Client: The target is a HigA family addiction module antitoxin from unclassified Caballeronia, possibly just one domain of it: MQTHPARTPGTALKDLLEKNQLKQSEAAKKLEISEALLSLMIKDKARITTDMAVKIERVIGGSADQLVYPQLVADLAKAREAA

The starting nanobody is: QVQLVESGGGSVQAGGSLRLSCAASGKGLRLLFVGWFRQAPGKEREGVAALFILTGNTYYADSVKGRFTVSLDNAKNTVYLQMNSLKPEDTALYYCAAVYAPPGYTSYDDGSYYWGQGTQVTVSA

This is the structural model for those sequences.
């Protein structure tokens, strides 16, 4: 159970890949997505959807919640600014 | 339409306790997530505690772990933040925020995002 997710969605994803000793090219192949999309997610330029977080958990490992929480925090912050 | 209403803020001496409430009723919507956030003057807003409704998983910032507890009362559709052993550095404006989805949906990708107005917590030395 995560008690203190202090990362953006992109940095959380990058840390997960590093922990699993995967290069971006290797991770993109495993996830069956383009390297471009993966790079955008790591840079916080593309949203990590819930479906993608579950796929990452299934294919690479970790917990989907470790990606979902920071993405929800980011989405909530964006919604507050738009209001 | 959803309105989140916080209550329970106030002033307390260090070592004291407060319980914040967030009335989180959503007409015809399913509550998926509630988070508590705080912002002190001159600081960025930070996540303090969160509850994932479907799994029951909770999250806490390191600065409040062991002192704060988030919980849900389903009968009242109210989420609580129990704050114990309060310190002056806990002084901040506290907000609840929530994610709702239409009935039958469990994905945050279909979610709608709501914030409360905030409630002030002041802890004096």
């Amino acid at each position: 159970m995560q008690t203190h997710p202090a990362r953006t969605p992109g940095t959380a994803l990058k840390d997960l890949l590093e922990k699993n000793q995967l290069k971006q090219s290797e991770a993109a192949k495993k996830l069956e997505i383009s390297e471009a999309l993966l790079s955008l997610m790591i840079k916080d330029k593309a949203r990590i959807t819930t479906d993608m977080a579950v796929k990452i958990e299934r294919v690479i490992g970790g917990s989907a919640d470790q990606l979902v929480y920071p993405q929800l925090v980011a989405d909530l912050a964006k919604a507050r600014e738009a209001a | 339409q959803v309105q989140l209403v916080e209550s329970g803020g106030g002033s307390v001496q260090a070592g004291g306790s407060l319980r914040l409430s967030c009335a989180a009723s959503g007409k015809g919507l399913r509550l998926l997530f509630v988070g508590w956030f705080r912002q002190a003057p001159g600081k960025e807003r930070e996540g303090v505690a969160a509850l994932f409704i479907l799994t029951g998983n909770t999250y806490y910032a390191d600065s409040v772990k062991g002192r704060f507890t988030v919980s849900l009362d389903n009968a009242k559709n109210t989420v609580y933040l129990q704050m114990n052993s309060l310190k002056p550095e806990d002084t901040a404006l506290y907000y609840c925020a929530a994610v709702y989805a239409p009935p039958g949906y469990t994905s945050y990708d279909d979610g709608s995002y709501y914030w409360g107005q905030g409630t002030q917590v002041t802890v004096s030395a």

Consultant: Every structure here, and every verdict on whether binding strengthens, weakens or holds, is computed rather than measured.

Client: Numbering sequentially along each chain, what does p.Ser107Asn do in the nanobody's CDR3?

Consultant: Ser107 only grazes the target's Thr50. The variant ranks about level with the starting design, which remains the current lead. Asn brushes target Thr50 and Asp51, probably too lightly to matter.

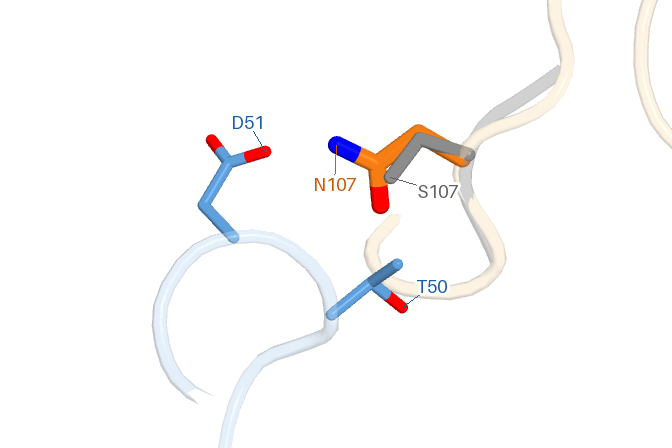
The p.Ser107Asn substitution near target Thr50 and Asp51, with the old side chain gray, the new one orange and target residues blue. Each close-up shows one of several predicted models, with close polar atoms joined by dashes; the discussion ignores those that don't recur across predictions.

Client: What about its neighbor, p.Tyr108Arg?

Consultant: Tyr108 rests against target Val68 and Leu72. With Arg, the design ranks far lower, and no reliable binding arrangement emerges. A flexible, charged side chain is probably a poor replacement for a ring on that hydrophobic patch.

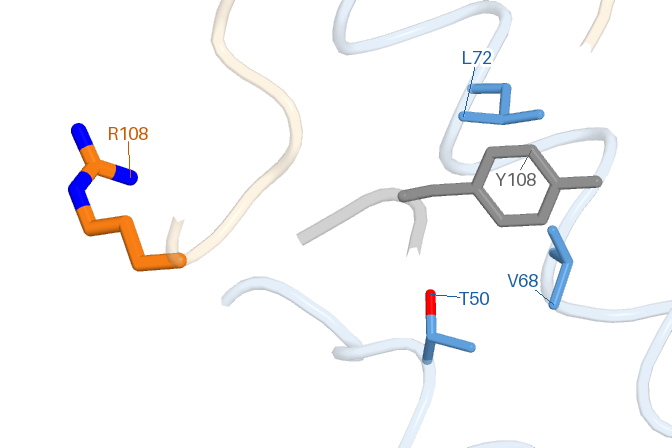
The p.Tyr108Arg variant overlaid on the earlier pose, with target Thr50, Val68 and Leu72.

Client: And p.Ala97Tyr, also in CDR3?

Consultant: The methyl group of Ala97 meets target Leu76. This variant ranks much lower and cannot be placed with confidence. The likely trouble is fitting a large ring into a space that suits alanine.

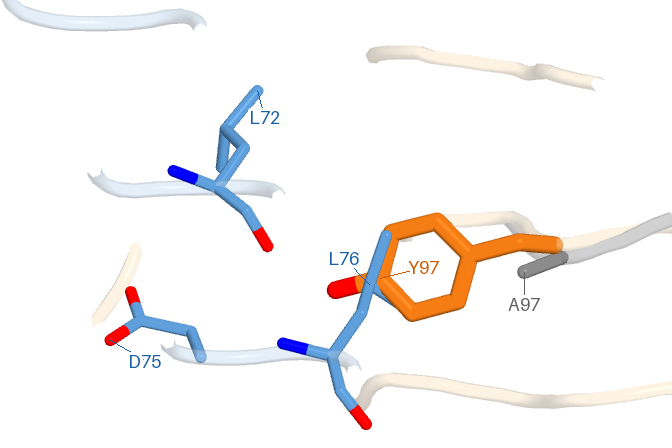
The p.Ala97Tyr variant overlaid on the earlier pose, with target Leu72, Asp75 and Leu76.

Client: The next round combines p.Phe52Asn, p.Ser107Gly and p.Tyr113Val. What happens?

Consultant: Phe52, in CDR2, lies against target Val68, Tyr69 and Leu72. In CDR3, Ser107 skims target Thr50, while Tyr113 hydrogen-bonds to target Asp75 and leans on Asp75, Leu76 and Ala79. The combination ranks far lower, with no dependable model of the complex. Losing two interface rings is a plausible cause, but the blame cannot be divided.

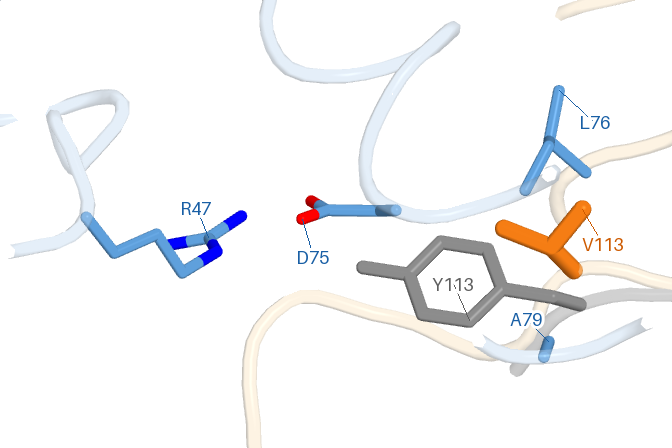
The p.Tyr113Val substitution, with the variant overlaid on the earlier pose, beside target Arg47, Asp75, Leu76 and Ala79.

Client: How does p.Phe33Ile fare in CDR1?

Consultant: Phe33 contacts target Tyr69, Leu72 and Leu76. Ile ranks far lower, and its placement on the target is uncertain. Hydrophobicity alone seems insufficient: a shorter, branched side chain may not span those residues as a flat ring does.

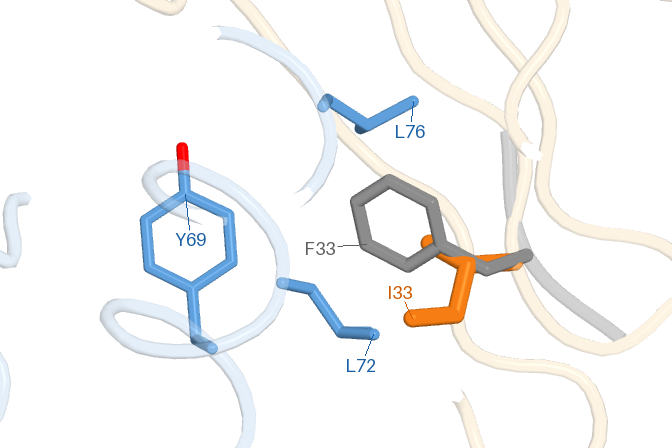
The p.Phe33Ile variant overlaid on the earlier pose, with target Tyr69, Leu72 and Leu76.

Client: Back in CDR3, what about p.Tyr114Phe?

Consultant: Tyr114 makes only glancing contact with target Leu76. The ranking is essentially unchanged, so the starting design still leads. Phe is just as peripheral, suggesting the hydroxyl contributes little. A hydrogen bond appears between the binder's Tyr108 backbone and target Thr50, without evident benefit.

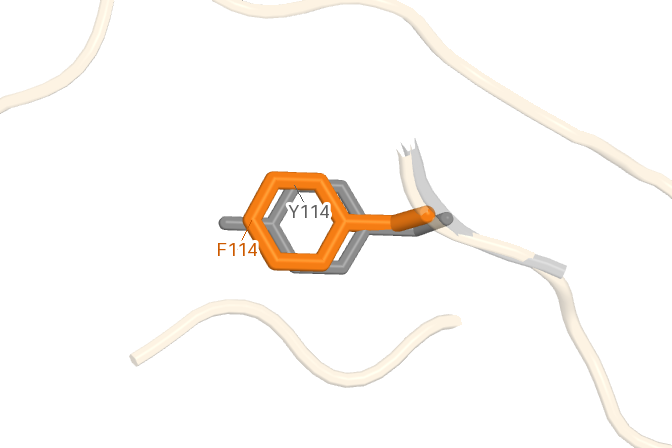
The p.Tyr114Phe substitution, with no target residue close enough to draw.

Client: What comes of p.Tyr59Ile in CDR2?

Consultant: Tyr59 sits against target Gln2, Asp65 and Tyr69. The variant ranks higher and becomes the current lead. Ile keeps the Tyr69 contact and picks up target Gln66. Binder Thr55 gains a hydrogen bond to target Asp65, and the Tyr108 backbone gains one to target Thr50. Binder Asp109 is no longer near the like-charged target Asp51, though it loses packing against Thr50, as binder Phe52 does against target Val68. The smaller side chain may let the whole interface settle more comfortably.

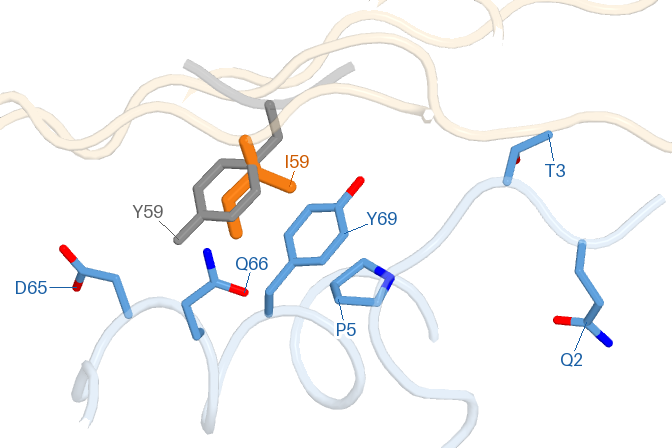
The p.Tyr59Ile substitution among target Gln2, Thr3, Pro5, Asp65, Gln66 and Tyr69.

Client: With Ile59 in place, what does p.Val99Leu do?

Consultant: Val99, in CDR3, lightly brushes target Leu72 and Leu76. Leu ranks about the same and is not adopted. It grazes only Leu72, so the extra carbon apparently finds little to hold. Binder Phe52 regains target Val68 and Tyr108 hydrogen-bonds to target Asp65, with no net gain.

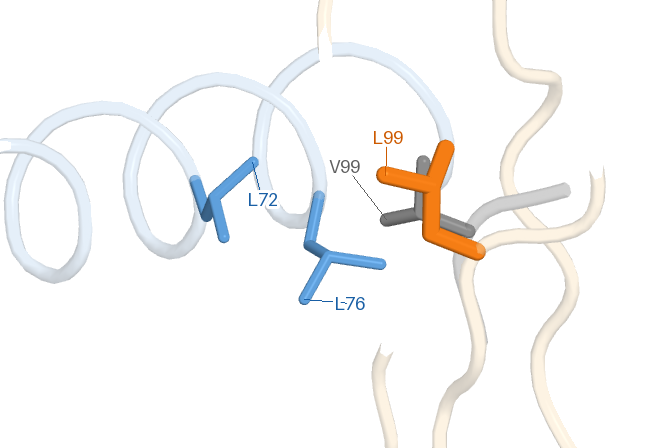
The p.Val99Leu substitution near target Leu72 and Leu76.

Client: And p.Tyr108Asp?

Consultant: In the current lead, Tyr108 covers target Val68 and Leu72 while its backbone bonds to target Thr50. Asp ranks far lower, leaving no trustworthy arrangement. Both charges have now fared badly here, which suggests that what counts is a large, uncharged side chain over the patch.

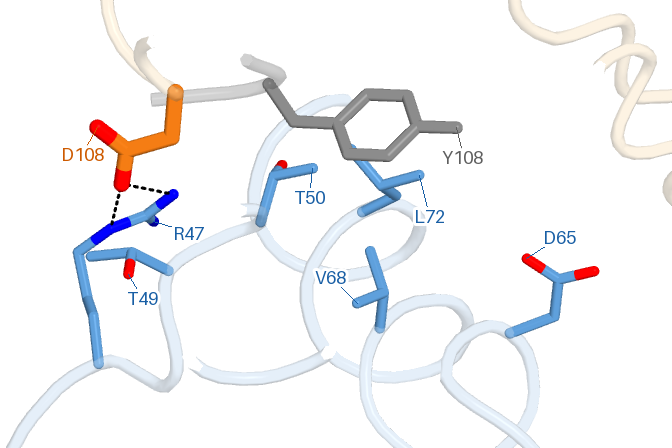
The p.Tyr108Asp substitution with target Arg47, Thr49, Thr50, Asp65, Val68 and Leu72.

Client: One position along, how about p.Asp109Glu?

Consultant: Asp109 touches target Thr49 and hydrogen-bonds to the backbone of Thr50. Glu ranks higher, giving a new current lead. It keeps both contacts and adds a bond to the Thr50 side chain. The extra methylene probably helps the same acidic group reach this target loop and helix junction.

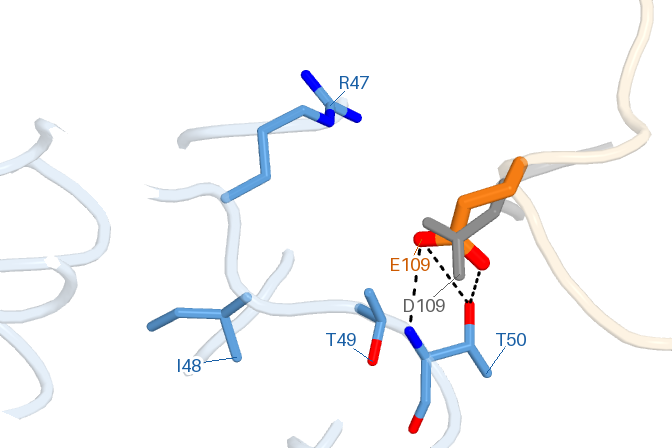
The p.Asp109Glu substitution beside target Arg47, Ile48, Thr49 and Thr50.

Client: What follows from p.Asn57Ser, p.Tyr105Ser and p.Ser107His together?

Consultant: Asn57, in CDR2, touches and hydrogen-bonds to target Asp65. In CDR3, Tyr105 has no consistent target contact, and Ser107 now rests on target Thr50. The trio ranks higher, and all three enter the current lead. Ser57 preserves the Asp65 contacts, Ser105 stays clear, and His107 keeps Thr50 while adding a hydrogen bond to target Asp51. Binder Val99 also settles against target Leu76, and Glu109 against Thr50. The histidine bond is an attractive explanation, but no substitution can be credited alone.

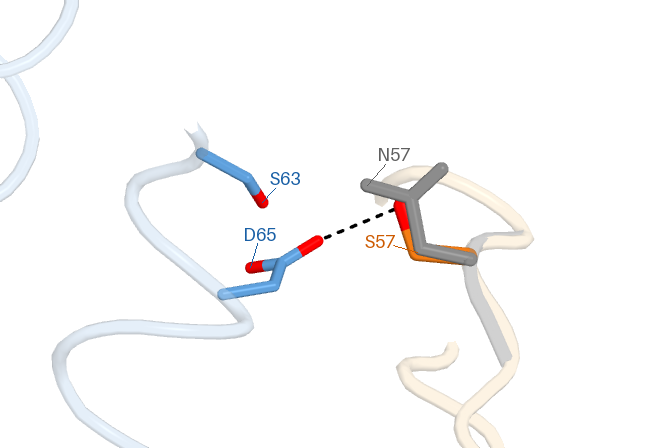
The p.Asn57Ser substitution near target Ser63 and Asp65.

Client: What about p.Ser57Arg, p.His107Ser and p.Glu109Asp as a set?

Consultant: Ser57 bonds to target Asp65, His107 to target Asp51, and Glu109 to target Thr50. This design ranks far lower. Arg57 still touches Asp65 but bonds to target Ser63 instead. Ser107 loses the Asp51 bond and hardly reaches Thr50, while Asp109 keeps its Thr50 bonds but no longer packs there. These losses may add up, though their shares are unknown.

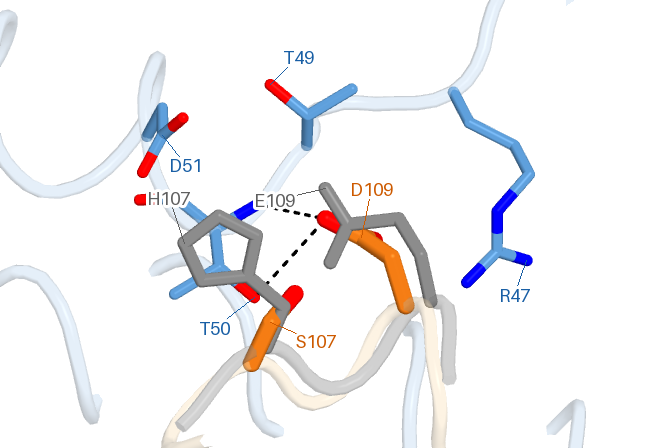
The p.Glu109Asp and p.His107Ser substitutions near target Arg47, Thr49, Thr50 and Asp51.

Client: How does p.Tyr113Val behave by itself?

Consultant: Tyr113 still hydrogen-bonds to target Asp75 and lies along Asp75, Leu76 and Ala79. Val ranks lower than the current lead. It retains Leu76 and Ala79 but loses Asp75, and packing slips between binder Val99 and target Leu76, and binder Glu109 and target Thr50. Val seems to do only the hydrophobic part of tyrosine's job.

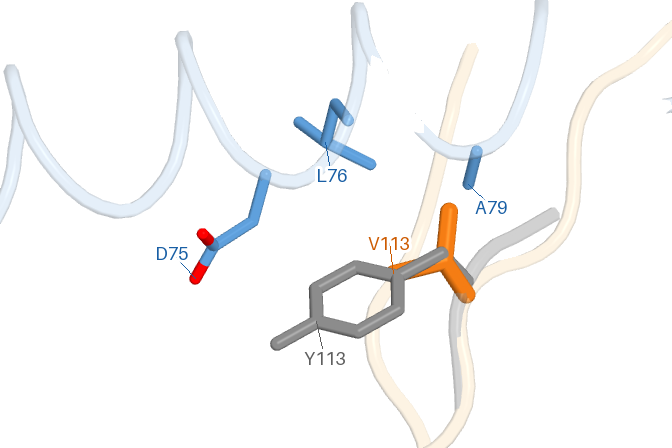
The p.Tyr113Val substitution beside target Asp75, Leu76 and Ala79.

Client: And p.Tyr113Asp?

Consultant: This replaces the same ring and its bond to target Asp75. The design ranks far lower, with no convincing placement. Asp would bring a negative charge toward Asp75 and offer little to target Leu76 and Ala79, which could explain a steeper fall than with Val.

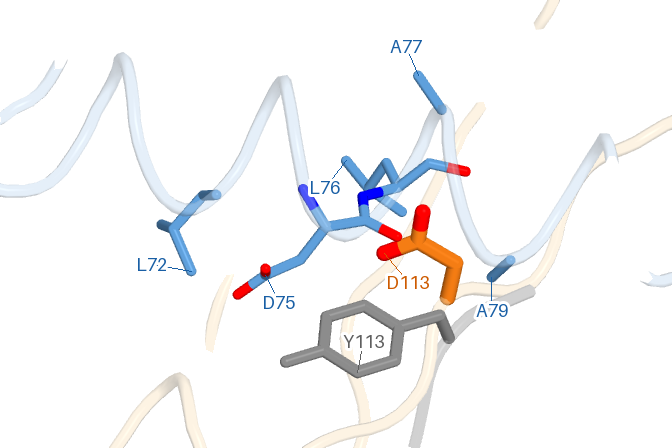
The p.Tyr113Asp variant overlaid on the earlier pose, with target Leu72, Asp75, Leu76, Ala77 and Ala79.

Client: What does p.Glu109Asp do alone?

Consultant: Glu109 presses against target Thr49 and Thr50, bonding to the backbone and side chain of Thr50. The reversion ranks lower. Asp keeps those bonds and Thr49 but loses the Thr50 packing, so glutamate's advantage probably lies in reach and fit, beyond simply making the bonds. The drop is milder than with the triple substitution, suggesting that changing 57, 107 or both also cost something there.

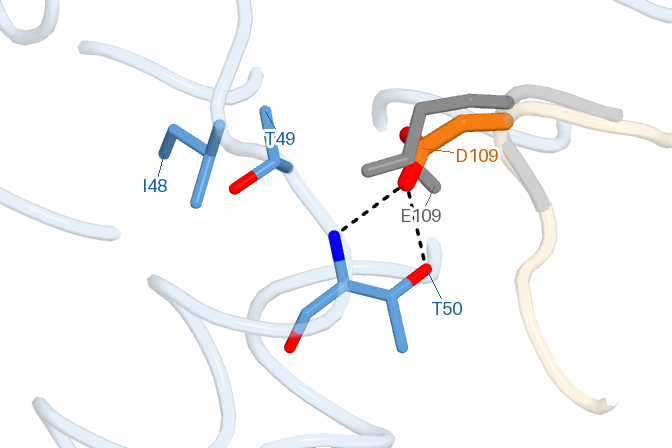
The p.Glu109Asp substitution beside target Ile48, Thr49 and Thr50.

Client: What about p.Thr106Ser in CDR3?

Consultant: Thr106 only skims target Thr50. The two designs rank alike, and Thr stays. Ser makes the same faint contact, so the methyl group appears dispensable.

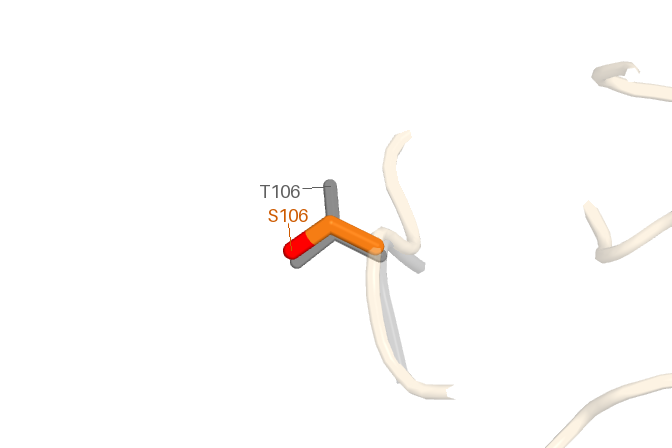
The p.Thr106Ser substitution, with no target residue close enough to draw.

Client: And p.Ile59Leu?

Consultant: Ile59 nestles against target Gln66 and Tyr69. Leu ranks on a par with it, leaving the current lead in place. It keeps both contacts and adds target Met1, while binder Val99 loses its packing on target Leu76. Either branched shape seems to fit.

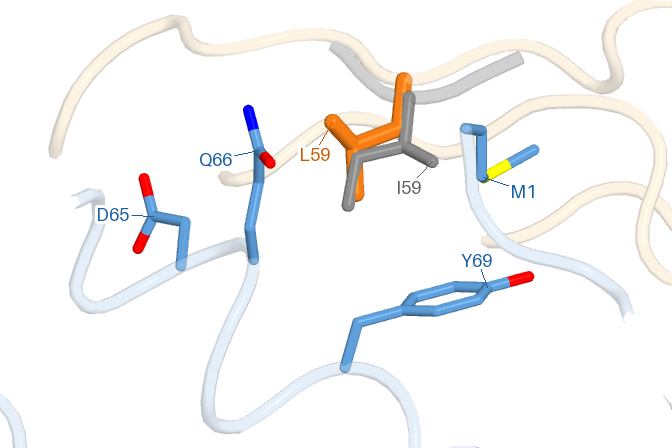
The p.Ile59Leu substitution among target Met1, Asp65, Gln66 and Tyr69.

Client: Which design comes out best overall?

Consultant: The one carrying p.Asn57Ser, p.Tyr59Ile, p.Tyr105Ser, p.Ser107His and p.Asp109Glu. It ranks far higher than the start, with a confidently predicted interface: QVQLVESGGGSVQAGGSLRLSCAASGKGLRLLFVGWFRQAPGKEREGVAALFILTGSTIYADSVKGRFTVSLDNAKNTVYLQMNSLKPEDTALYYCAAVYAPPGSTHYEDGSYYWGQGTQVTVSA

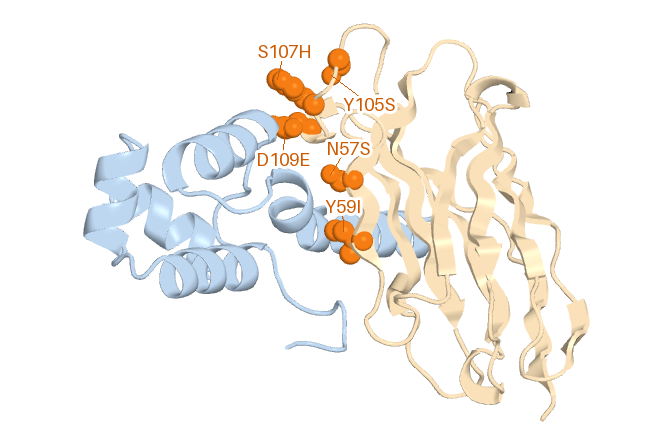
The whole final complex, with the target pale blue, the binder pale orange and side chains that differ from the start as orange spheres.

Client: So what does this target want from a binder?

Consultant: The predictions favor covering its helical face at Val68, Tyr69, Leu72 and Leu76 with hydrophobic side chains. On the binder, that means Phe33, Tyr108, a small residue at 97, and Tyr113, which also bonds to target Asp75. Binder Phe52 and framework Phe37 and Trp115 line this face too, though none is tested alone.

Around that core, they favor Ile or Leu at binder position 59 against target Gln66 and Tyr69, and Glu over Asp at 109 against target Thr49 and Thr50. Binder Ser57 and His107 supply hydrogen bonds to target Asp65 and Asp51, but their benefit is seen only in combination. Conservative changes at binder positions 99, 106 and 114 make little difference. The things to avoid are charge at 108, an acid at 113, a bulky ring at 97, and trading the rings at 33 or 113 for smaller branched side chains.